The starting design is a nanobody modelled against a bacterial DUF2344 domain-containing protein. Every structure and binding outcome described here is a computed prediction, and none comes from an experiment.

Target: MLRVRATFKKTGRAKYISHLDLNRCMLRTFRRSGLPIWYTEGFNPHPYYSFALALSLGFESECEILDFNITDDNMSMEEIRDRLNAVMPEGMGIISVAEQVQKITAIAKAEYSFSLSADSPDELLSEVEALIAAPEILIDKKTKKGIKTVDIKPDMEIISCTRSGNSVDIVMRLPAGTLTNYNPTLFCDALKKNGSGMFEAERFVRRAILCEDNSIFR

Starting nanobody: DVQLVESGGGLVQAGGSLRLSCAASGFTINDYYMYWGRQAPGKGREWVSGISPRLSITAYASSVKGRFTISRDNAKNTLYLQMNNLKPEDTALYYCARQIISLGSREYYWGQGTQVTVSS

Modelled complex:
């Protein structure tokens, strides 16, 4: 049995497919592919597959991870890729297929890029820099018992922060995986709370899925 | 062991300047968010300035912006605070801090502090 890890893209209009709909889409995609995928046992067998991380609605990526098993040990990775790509919906595609190396629990971080645009980009950059270098970055989460304040500062790593015309382009790493999973919109929420709030956040992309040592998860 | 040792404080006339130093050992300062804070008599700790790892993105409390400059020297593993146009309100114990990297934690390693006194 081949233990397969596919890297796939989710771009263009496909960024608006919810994770729930993505699961339904992939179930249908596997059935249409004719691949000898391993099926769950029991009364209602279905293709067994697993996404390493959910991708937030409206985010694009070319580094998403899909794990599954192929029962034909002689099937090439290229054939697996090609059969899936023949039936993938628009905006989705398999970039590479390889054997699973690391366990999903080795995922520790994800790297994201996004842009903030404003009519006053100098003021926006100043507010972004102040938030980045502040001693804490507090956001409020709603819970059953009320609002809970969380500090995302200890777990945030800024890779770049550059001015481009009327926008500020940010690349950051945040916790990802089974224990903690922070979305870069939390930074945007904090920026609105601690600044003028006069910006639009756009072009969210997950750029990489990383292990604790910042190596690419594979 | 993580250690932070501040120096460079003293007595200065209003309008004067001082440069504070924070010698760090047990870690590489370029890998962490580093901060200056201060505590005036009878008041709580106040954040003064911060600097990000590697990119050197800086921020300042509104009360000191334009007068104070945070910097670091990676070769000496030392954090600095250049304080210009000092005011009597700047009188405080000044200390440097390193954030403890832990999920959800707001804990810091603190130095012992260096006293800055600004006379009118």
């Amino acid at each position: 049995m081949l233990r397969v890890r596919a890297t796939f893209k989710k771009t263009g209009r496909a960024k608006y497919i919810s994770h729930l709909d993505l699961n339904r889409c992939m179930l249908r995609t596997f059935r249409r592919s004719g691949l000898p995928i391993w099926y769950t046992e029991g009364f209602n067998p279905h293709p067994y597959y697993s996404f390493a991380l959910a991708l937030s609605l409206g985010f694009e990526s070319e580094c998403e991870i899909l794990d599954f098993n192929i029962t034909d040990d002689n099937m090439s990775m290229e054939e697996i890729r090609d059969r899936l790509n023949a039936v993938m919906p628009e905006g989705m595609g398999i970039i590479s297929v390889a054997e699973q190396v690391q366990k999903i629990t080795a995922i520790a971080k994800a790297e994201y890029s996004f842009s903030l645009s404003a009519d006053s980009p100098d003021e926006l950059l100043s507010e972004v820099e102040a938030l980045i270098a502040a001693p804490e970055i507090l956001i409020d989460k709603k819970t059953k018992k009320g609002i809970k304040t969380v500090d995302i500062k200890p777990d945030m790593e800024i890779i770049s922060c550059t001015r481009s015309g009327n926008s500020v382009d940010i690349v950051m790493r945040l916790p990802a995986g089974t224990l903690t999973n922070y979305n870069p919109t939390l930074f945007c929420d904090a920026l609105k709370k601690n600044g003028s709030g006069m910006f639009e956040a756009e072009r969210f992309v997950r750029r990489a899925i990383l292990c604790e040592d910042n190596s690419i998860f594979r | 062991d993580v250690q932070l040792v501040e120096s460079g404080g003293g007595l200065v006339q209003a309008g004067g300047s001082l440069r504070l130093s924070c010698a760090a050992s047990g870690f590489t300062i370029n890998d962490y968010y580093m901060y200056w804070g201060r505590q005036a008599p009878g008041k709580g700790r106040e954040w003064v300035s911060g600097i990000s790892p590697r990119l050197s993105i800086t921020a300042y409390a509104s009360s000191v912006k334009g007068r104070f400059t945070i910097s670091r020297d990676n070769a000496k593993n030392t954090l600095y605070l250049q304080m210009n146009n000092l005011k009597p309100e700047d009188t405080a114990l000044y200390y440097c801090a390193r954030q403890i990297i832990s999920l959800g934690s707001r804990e810091y390693y603190w130095g012992q502090g260096t006293q800055v006194t600004v006379s009118s």

Residues are numbered sequentially along each chain, not by an antibody scheme. The nanobody's CDR2 lays Ile57 and Ala59 against a target helix around Glu129 to Ala133, and Leu55 against a strand. Its Tyr33 rests on the target's Lys153, while its Tyr35 and Trp47 meet a target loop at Pro135. CDR3 reaches the target's Asp155 through Leu103 and Gly104.

What does R54N do in CDR2? Predicted binding is essentially unchanged, so the starting sequence remains the working design, the one each new candidate is built from and compared with. Arg54 forms a salt bridge with the target's Glu157, whereas the shorter, neutral asparagine finds no lasting partner. That bridge appears dispensable.

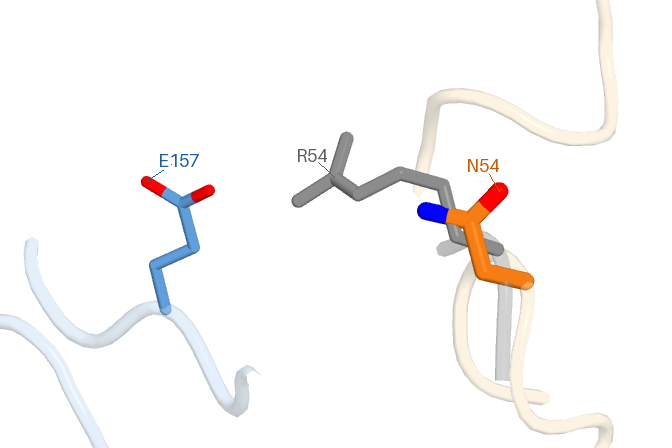
R54N is shown by the target's Glu157, with the old side chain gray, the new one orange and the target residue blue. These views use one predicted model apiece and draw its polar contacts as dashes; the text follows the consensus of the predictions, so the two can differ.

How does I101N/S105T/R106K fare in CDR3? It is predicted to strengthen binding and becomes the working design. Arg106 only grazes the target's Glu136 and Asp151, but lysine forms salt bridges with both. Thr105 stays at the edge of the target's Pro154, and Asn101 gives up isoleucine's faint contact there. The bridges are a plausible explanation, though this candidate cannot separate the three substitutions.

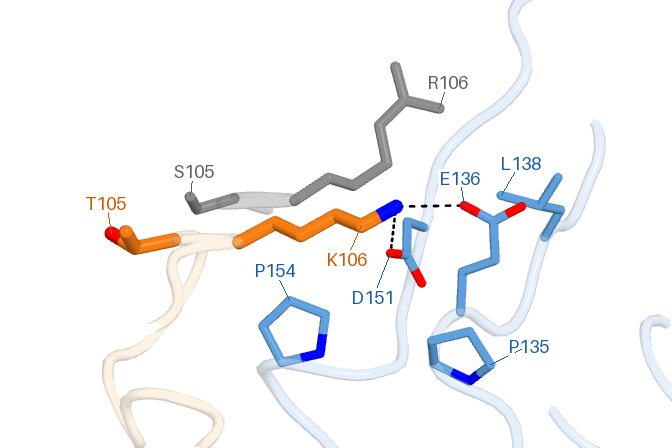
R106K and S105T are shown with the target's Pro135, Glu136, Leu138, Asp151 and Pro154.

What about R54G, which removes that CDR2 side chain altogether? Predicted binding is reduced, and arginine stays. By now Arg54 only brushes the target's Glu157, so lost contact explains little. Since asparagine is tolerated here, the cost may come from glycine making the loop more flexible.

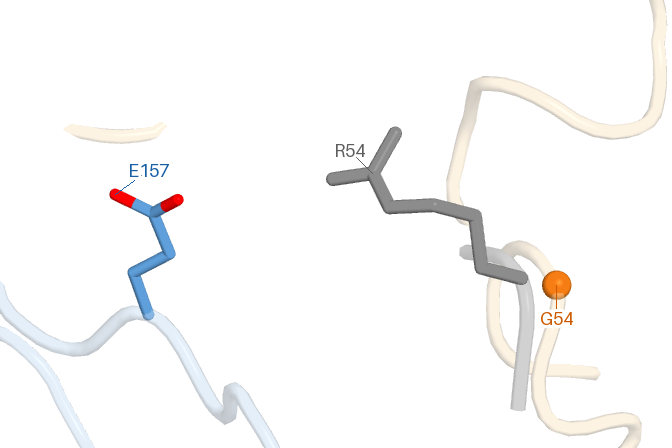
R54G is shown beside the target's Glu157.

What happens when L103R puts a positive charge in CDR3? The substitution is predicted to stabilize the complex and is carried forward. Leucine lies against the target's Asp155 and Pro175. Arginine keeps the Pro175 contact, hydrogen-bonds to the target backbone at Ala108 and forms a salt bridge with the target's Glu212. Its long stem seems to supply packing while its charged tip reaches new polar partners.

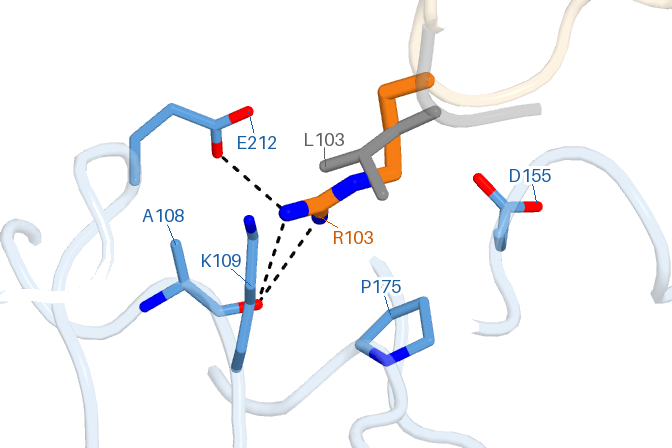
L103R is shown among the target's Ala108, Lys109, Asp155, Pro175 and Glu212.

How does I57Y/S102A/K106N, spanning CDR2 and CDR3, compare? This candidate is predicted to bind more weakly and is set aside. Tyr57 keeps isoleucine's contacts with the target's Glu129 and Ile132 and adds Cys161, but the binder's Leu55 loses its hold on the target strand. Asn106 trades the salt bridges for hydrogen bonds to the target's Asp151 and Pro135 backbone, plus contact with Pro154. Ala102 remains peripheral. Lost charge pairing or lost strand packing could each outweigh the gains.

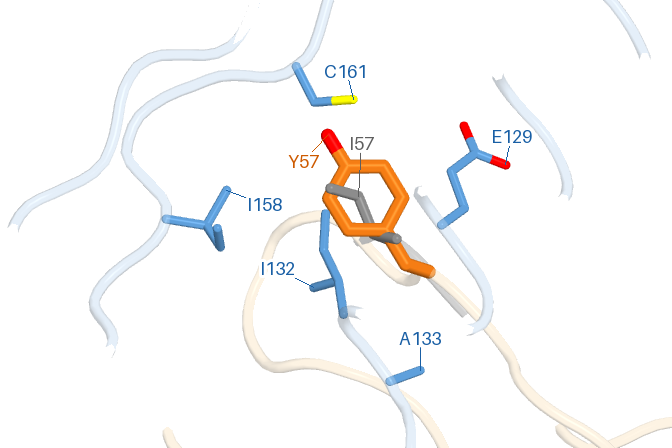
I57Y is shown with the target's Glu129, Ile132, Ala133, Ile158 and Cys161.

And Y33W/R103K/T105K, in CDR1 and CDR3? It is predicted to weaken binding greatly, so the working design stands. Trp33 retains tyrosine's contacts with the target's Ile132 and Lys153 and adds Ala133, while Lys105 hardly engages. Lys103 loses arginine's hydrogen bond, packing and salt bridge. This suggests that charge alone cannot replace arginine's reach and broad tip, although the other substitutions may share the blame.

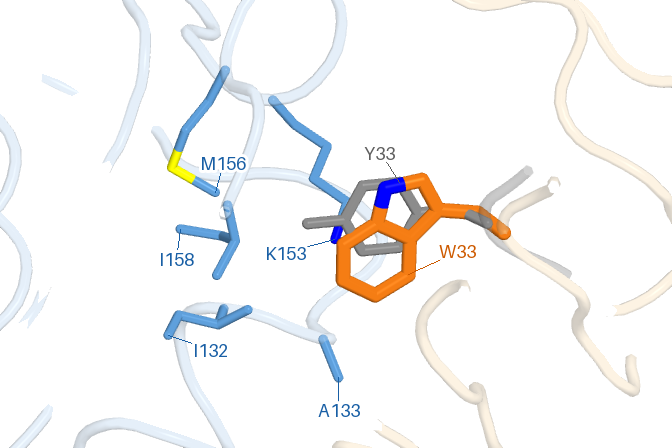
Y33W is shown with the target's Ile132, Ala133, Lys153, Met156 and Ile158.

What does an aromatic ring do in CDR3, with T105Y? Predicted binding is about the same, and threonine is retained. Either side chain merely skims the target's Pro154, so the ring adds no useful surface. The binder's Arg103 loses its hydrogen bond to the target's Ala108 without an evident penalty.

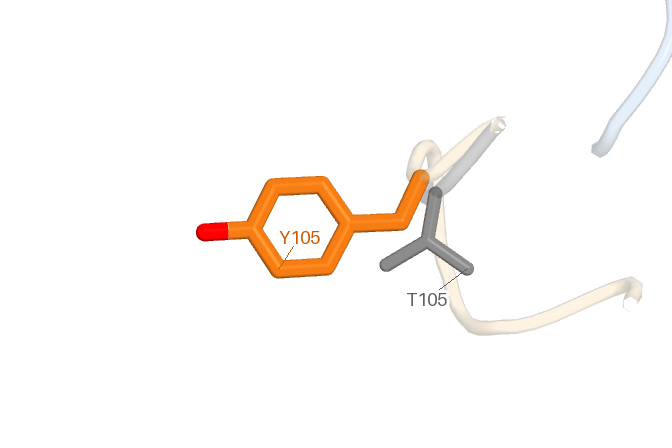
T105Y is shown with no target residue close enough to draw.

Where does A59K/S102F/T105V lead? It is predicted to destabilize the complex severely and is dropped. No reliable binding arrangement emerges, so the new contacts are unknown. In the working design, CDR2's small Ala59 fits against the target's Ala130 and Ala133, while CDR3's Ser102 and Thr105 sit at the margin. A long, charged lysine may crowd the helix, but its effect is not isolated.

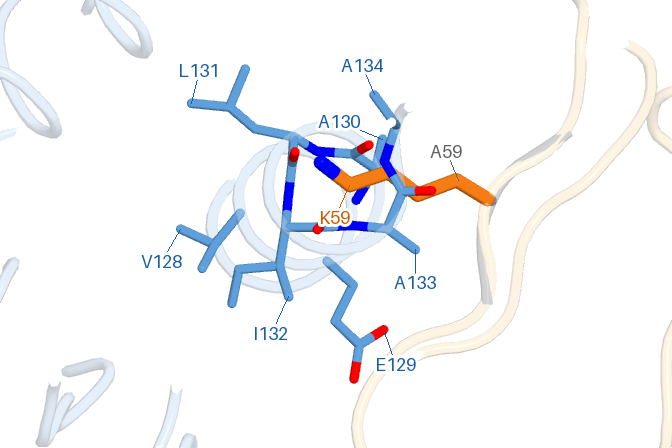
A59K is laid onto the earlier design's pose, beside the target's Val128 through Ala134.

What comes of trimming a methylene group from CDR3 with I100V? The candidate is predicted to bind more tightly and becomes the working design. Neither isoleucine nor valine makes sustained contact with the target. However, the binder's Lys106 gains a hydrogen bond to the target's Pro135 backbone and settles against Pro154. The smaller side chain may act indirectly, letting the loop seat better.

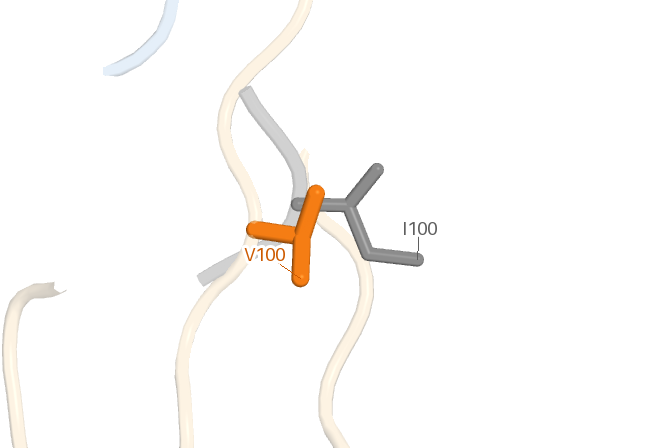
I100V is shown with no target residue within drawing distance.

How do CDR1 and CDR2 respond to Y33R/Y35F/T58E? Predicted binding is sharply reduced, and none of these substitutions is kept. The candidate cannot be placed on the target with confidence. In the working design, Tyr33 leans on the target's Lys153, and Tyr35 hydrogen-bonds to that lysine and to the Ala134 backbone. Phenylalanine lacks the hydroxyl for those bonds. Arg33 could also repel Lys153, and Glu58 could repel the target's Glu129, which threonine lightly touches. Any of these might contribute.

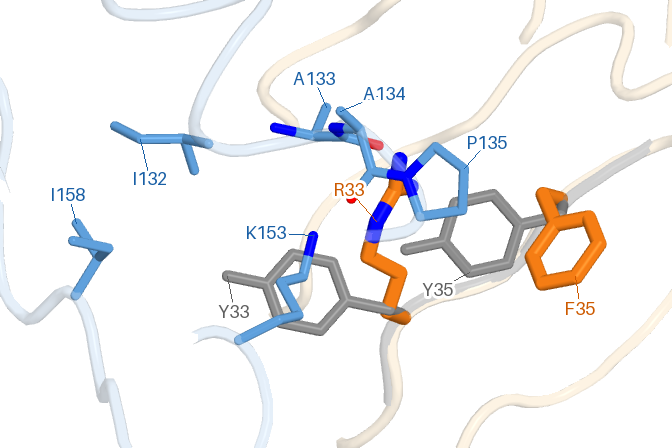
Y33R and Y35F are laid onto the earlier design's pose, near the target's Ile132 through Pro135, Lys153 and Ile158.

What if T105S restores the original serine in CDR3? The reversal is predicted to weaken binding, so Thr105 stays. Both residues scarcely meet the target's Pro154, yet with serine the binder's Asn101 and Lys106 lose their packing against that proline, and Lys106 loses its hydrogen bond to the target's Pro135. Because tyrosine is tolerated earlier, some bulk beyond serine's may help support the loop.

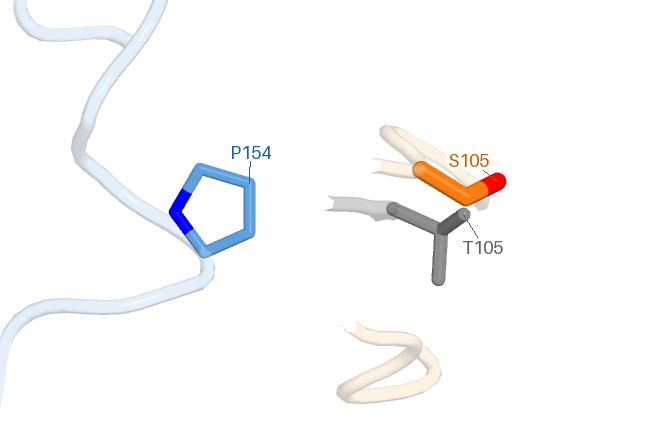
T105S is shown next to the target's Pro154.

What is the effect of S102G in the same loop? It is predicted to destabilize the complex and is not adopted. Serine and glycine both make only glancing contact with the target. Again the losses lie elsewhere: the binder's Asn101 leaves the target's Pro154, and its Lys106 releases the target's Pro135 backbone. Glycine's extra freedom may loosen CDR3.

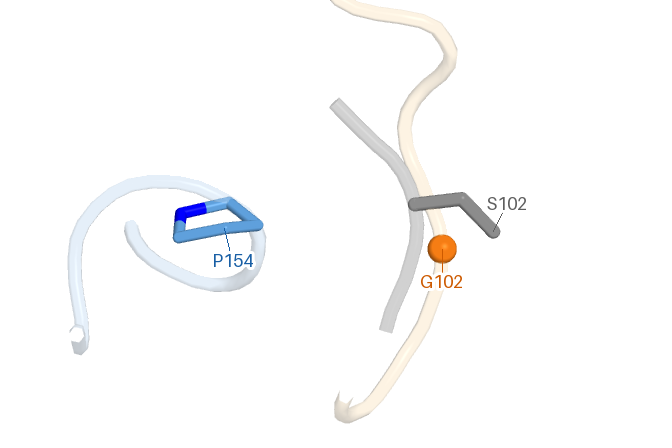
S102G is shown near the target's Pro154.

How does a CDR3 charge reversal, R103E, play out? The candidate is predicted to bind far more weakly, and arginine remains. Glutamate keeps none of arginine's contacts with the target's Ala108, Pro175 and Glu212, and the binder's Asn101, Gly104 and Lys106 lose interactions too. Repulsion from the target's acidic Glu212 and Asp155 is a likely cause.

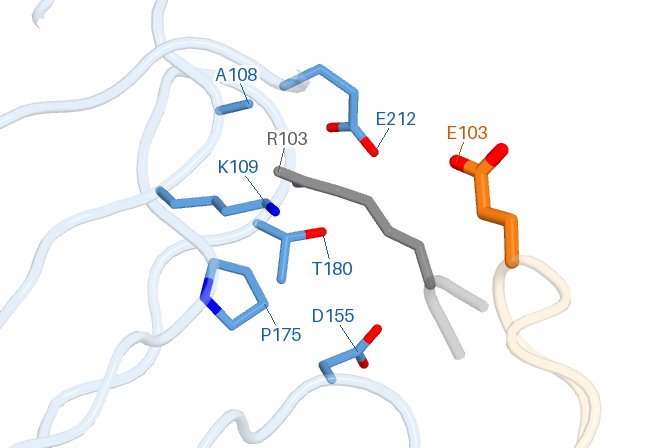
R103E is shown among the target's Ala108, Lys109, Asp155, Pro175, Thr180 and Glu212.

What follows when G50N adds a side chain in CDR2? Predicted binding is greatly reduced, so glycine is kept. Gly50 just reaches the target's Ala133, whereas asparagine hydrogen-bonds to its backbone, and the binder's Tyr33 and Arg54 gain contacts as well. But the binder's Tyr35 loses its bond to the target's Ala134 and its packing on Pro135, and the binder's Ala59 parts from the target's Ala130. The added bulk seems to shift the binding face at a cost the new bonds cannot repay.

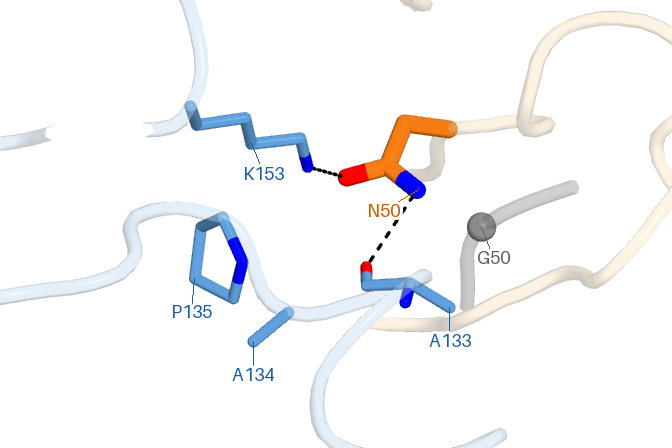
G50N is shown with the target's Ala133, Ala134, Pro135 and Lys153.

What about K106M, an uncharged CDR3 side chain of similar length? It is predicted to weaken binding, leaving the working design as it is. Methionine rests against the target's Asp151 but cannot reproduce lysine's salt bridges to Glu136 and Asp151 or its bond to the Pro135 backbone. The binder's Arg103 and Gly104 also lose hydrogen bonds, suggesting that lysine's charged tip helps anchor the whole loop.

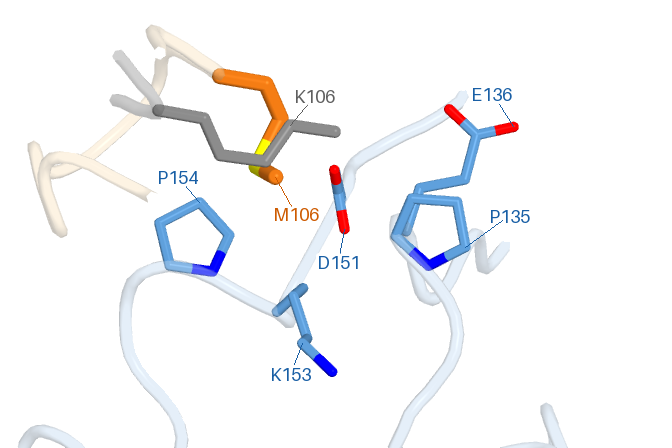
K106M is shown with the target's Pro135, Glu136, Asp151, Lys153 and Pro154.

How does CDR3 take G104K/T105N/Y108F? Predicted binding is reduced, and the candidate is set aside. Gly104's backbone hydrogen bond to the target's Asp155 disappears with lysine, while Asn105 and Phe108 lose their predecessors' faint contacts with the target's Pro154 and Pro135. The binder's Asn101 and Lys106 also lose contacts. Glycine may permit a turn that lysine disfavors, though the three effects cannot be separated.

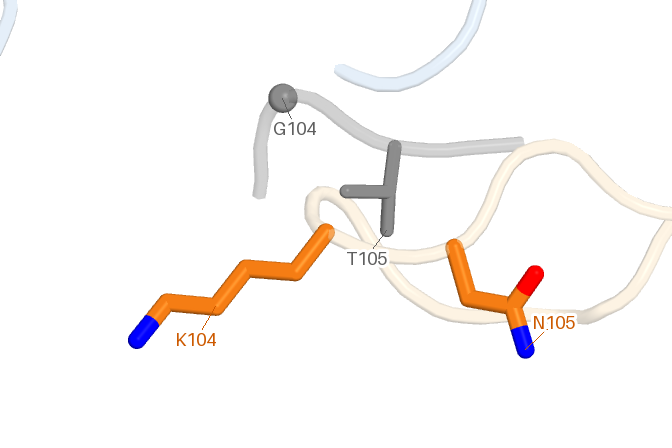
G104K and T105N are shown with the old binder laid onto the new pose and no target residue close enough to draw.

The best design overall carries I100V/I101N/L103R/S105T/R106K. It is predicted to bind far more tightly than the starting nanobody, with a confidently modelled interface.

Final nanobody: DVQLVESGGGLVQAGGSLRLSCAASGFTINDYYMYWGRQAPGKGREWVSGISPRLSITAYASSVKGRFTISRDNAKNTLYLQMNNLKPEDTALYYCARQVNSRGTKEYYWGQGTQVTVSS

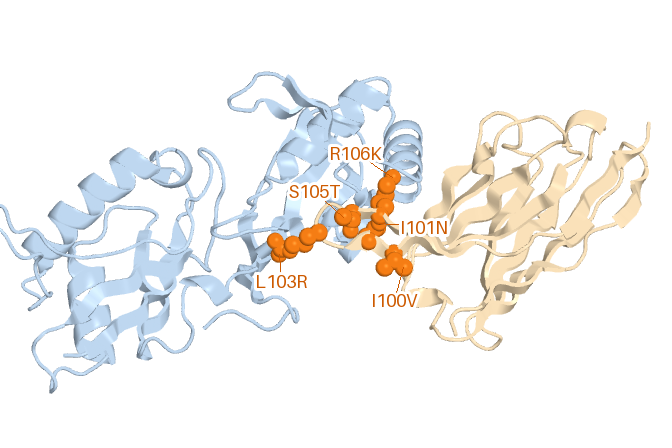
The whole final complex is shown with the target pale blue, the binder pale orange and the side chains that differ from the start as orange spheres.

Against this target, the predictions favor two precisely placed positive charges in CDR3: arginine at 103 for the target's Glu212, Pro175 and Ala108 backbone, and lysine at 106 for its Glu136, Asp151 and Pro135 backbone. Around them, the binder's Asn101 meets the target's Pro154, and its Gly104 bonds to the target's Asp155. Valine at 100, serine at 102 and threonine at 105 are favored despite little direct contact, probably because they shape the loop.

The rest of the modelled interface relies on the binder's aromatic Tyr33, Tyr35 and Trp47 around the target's Lys153 and Pro135, its hydrophobic Leu55 and Ile57 on the strand and helix, and its small Gly50 and Ala59 where the helix comes close. Of these, only Gly50 is tested alone, so the other preferences are less certain. The predictions argue against an acid at binder position 103, an uncharged residue at 106, glycine at 54 or 102, and added bulk at 50, even when it brings a new hydrogen bond.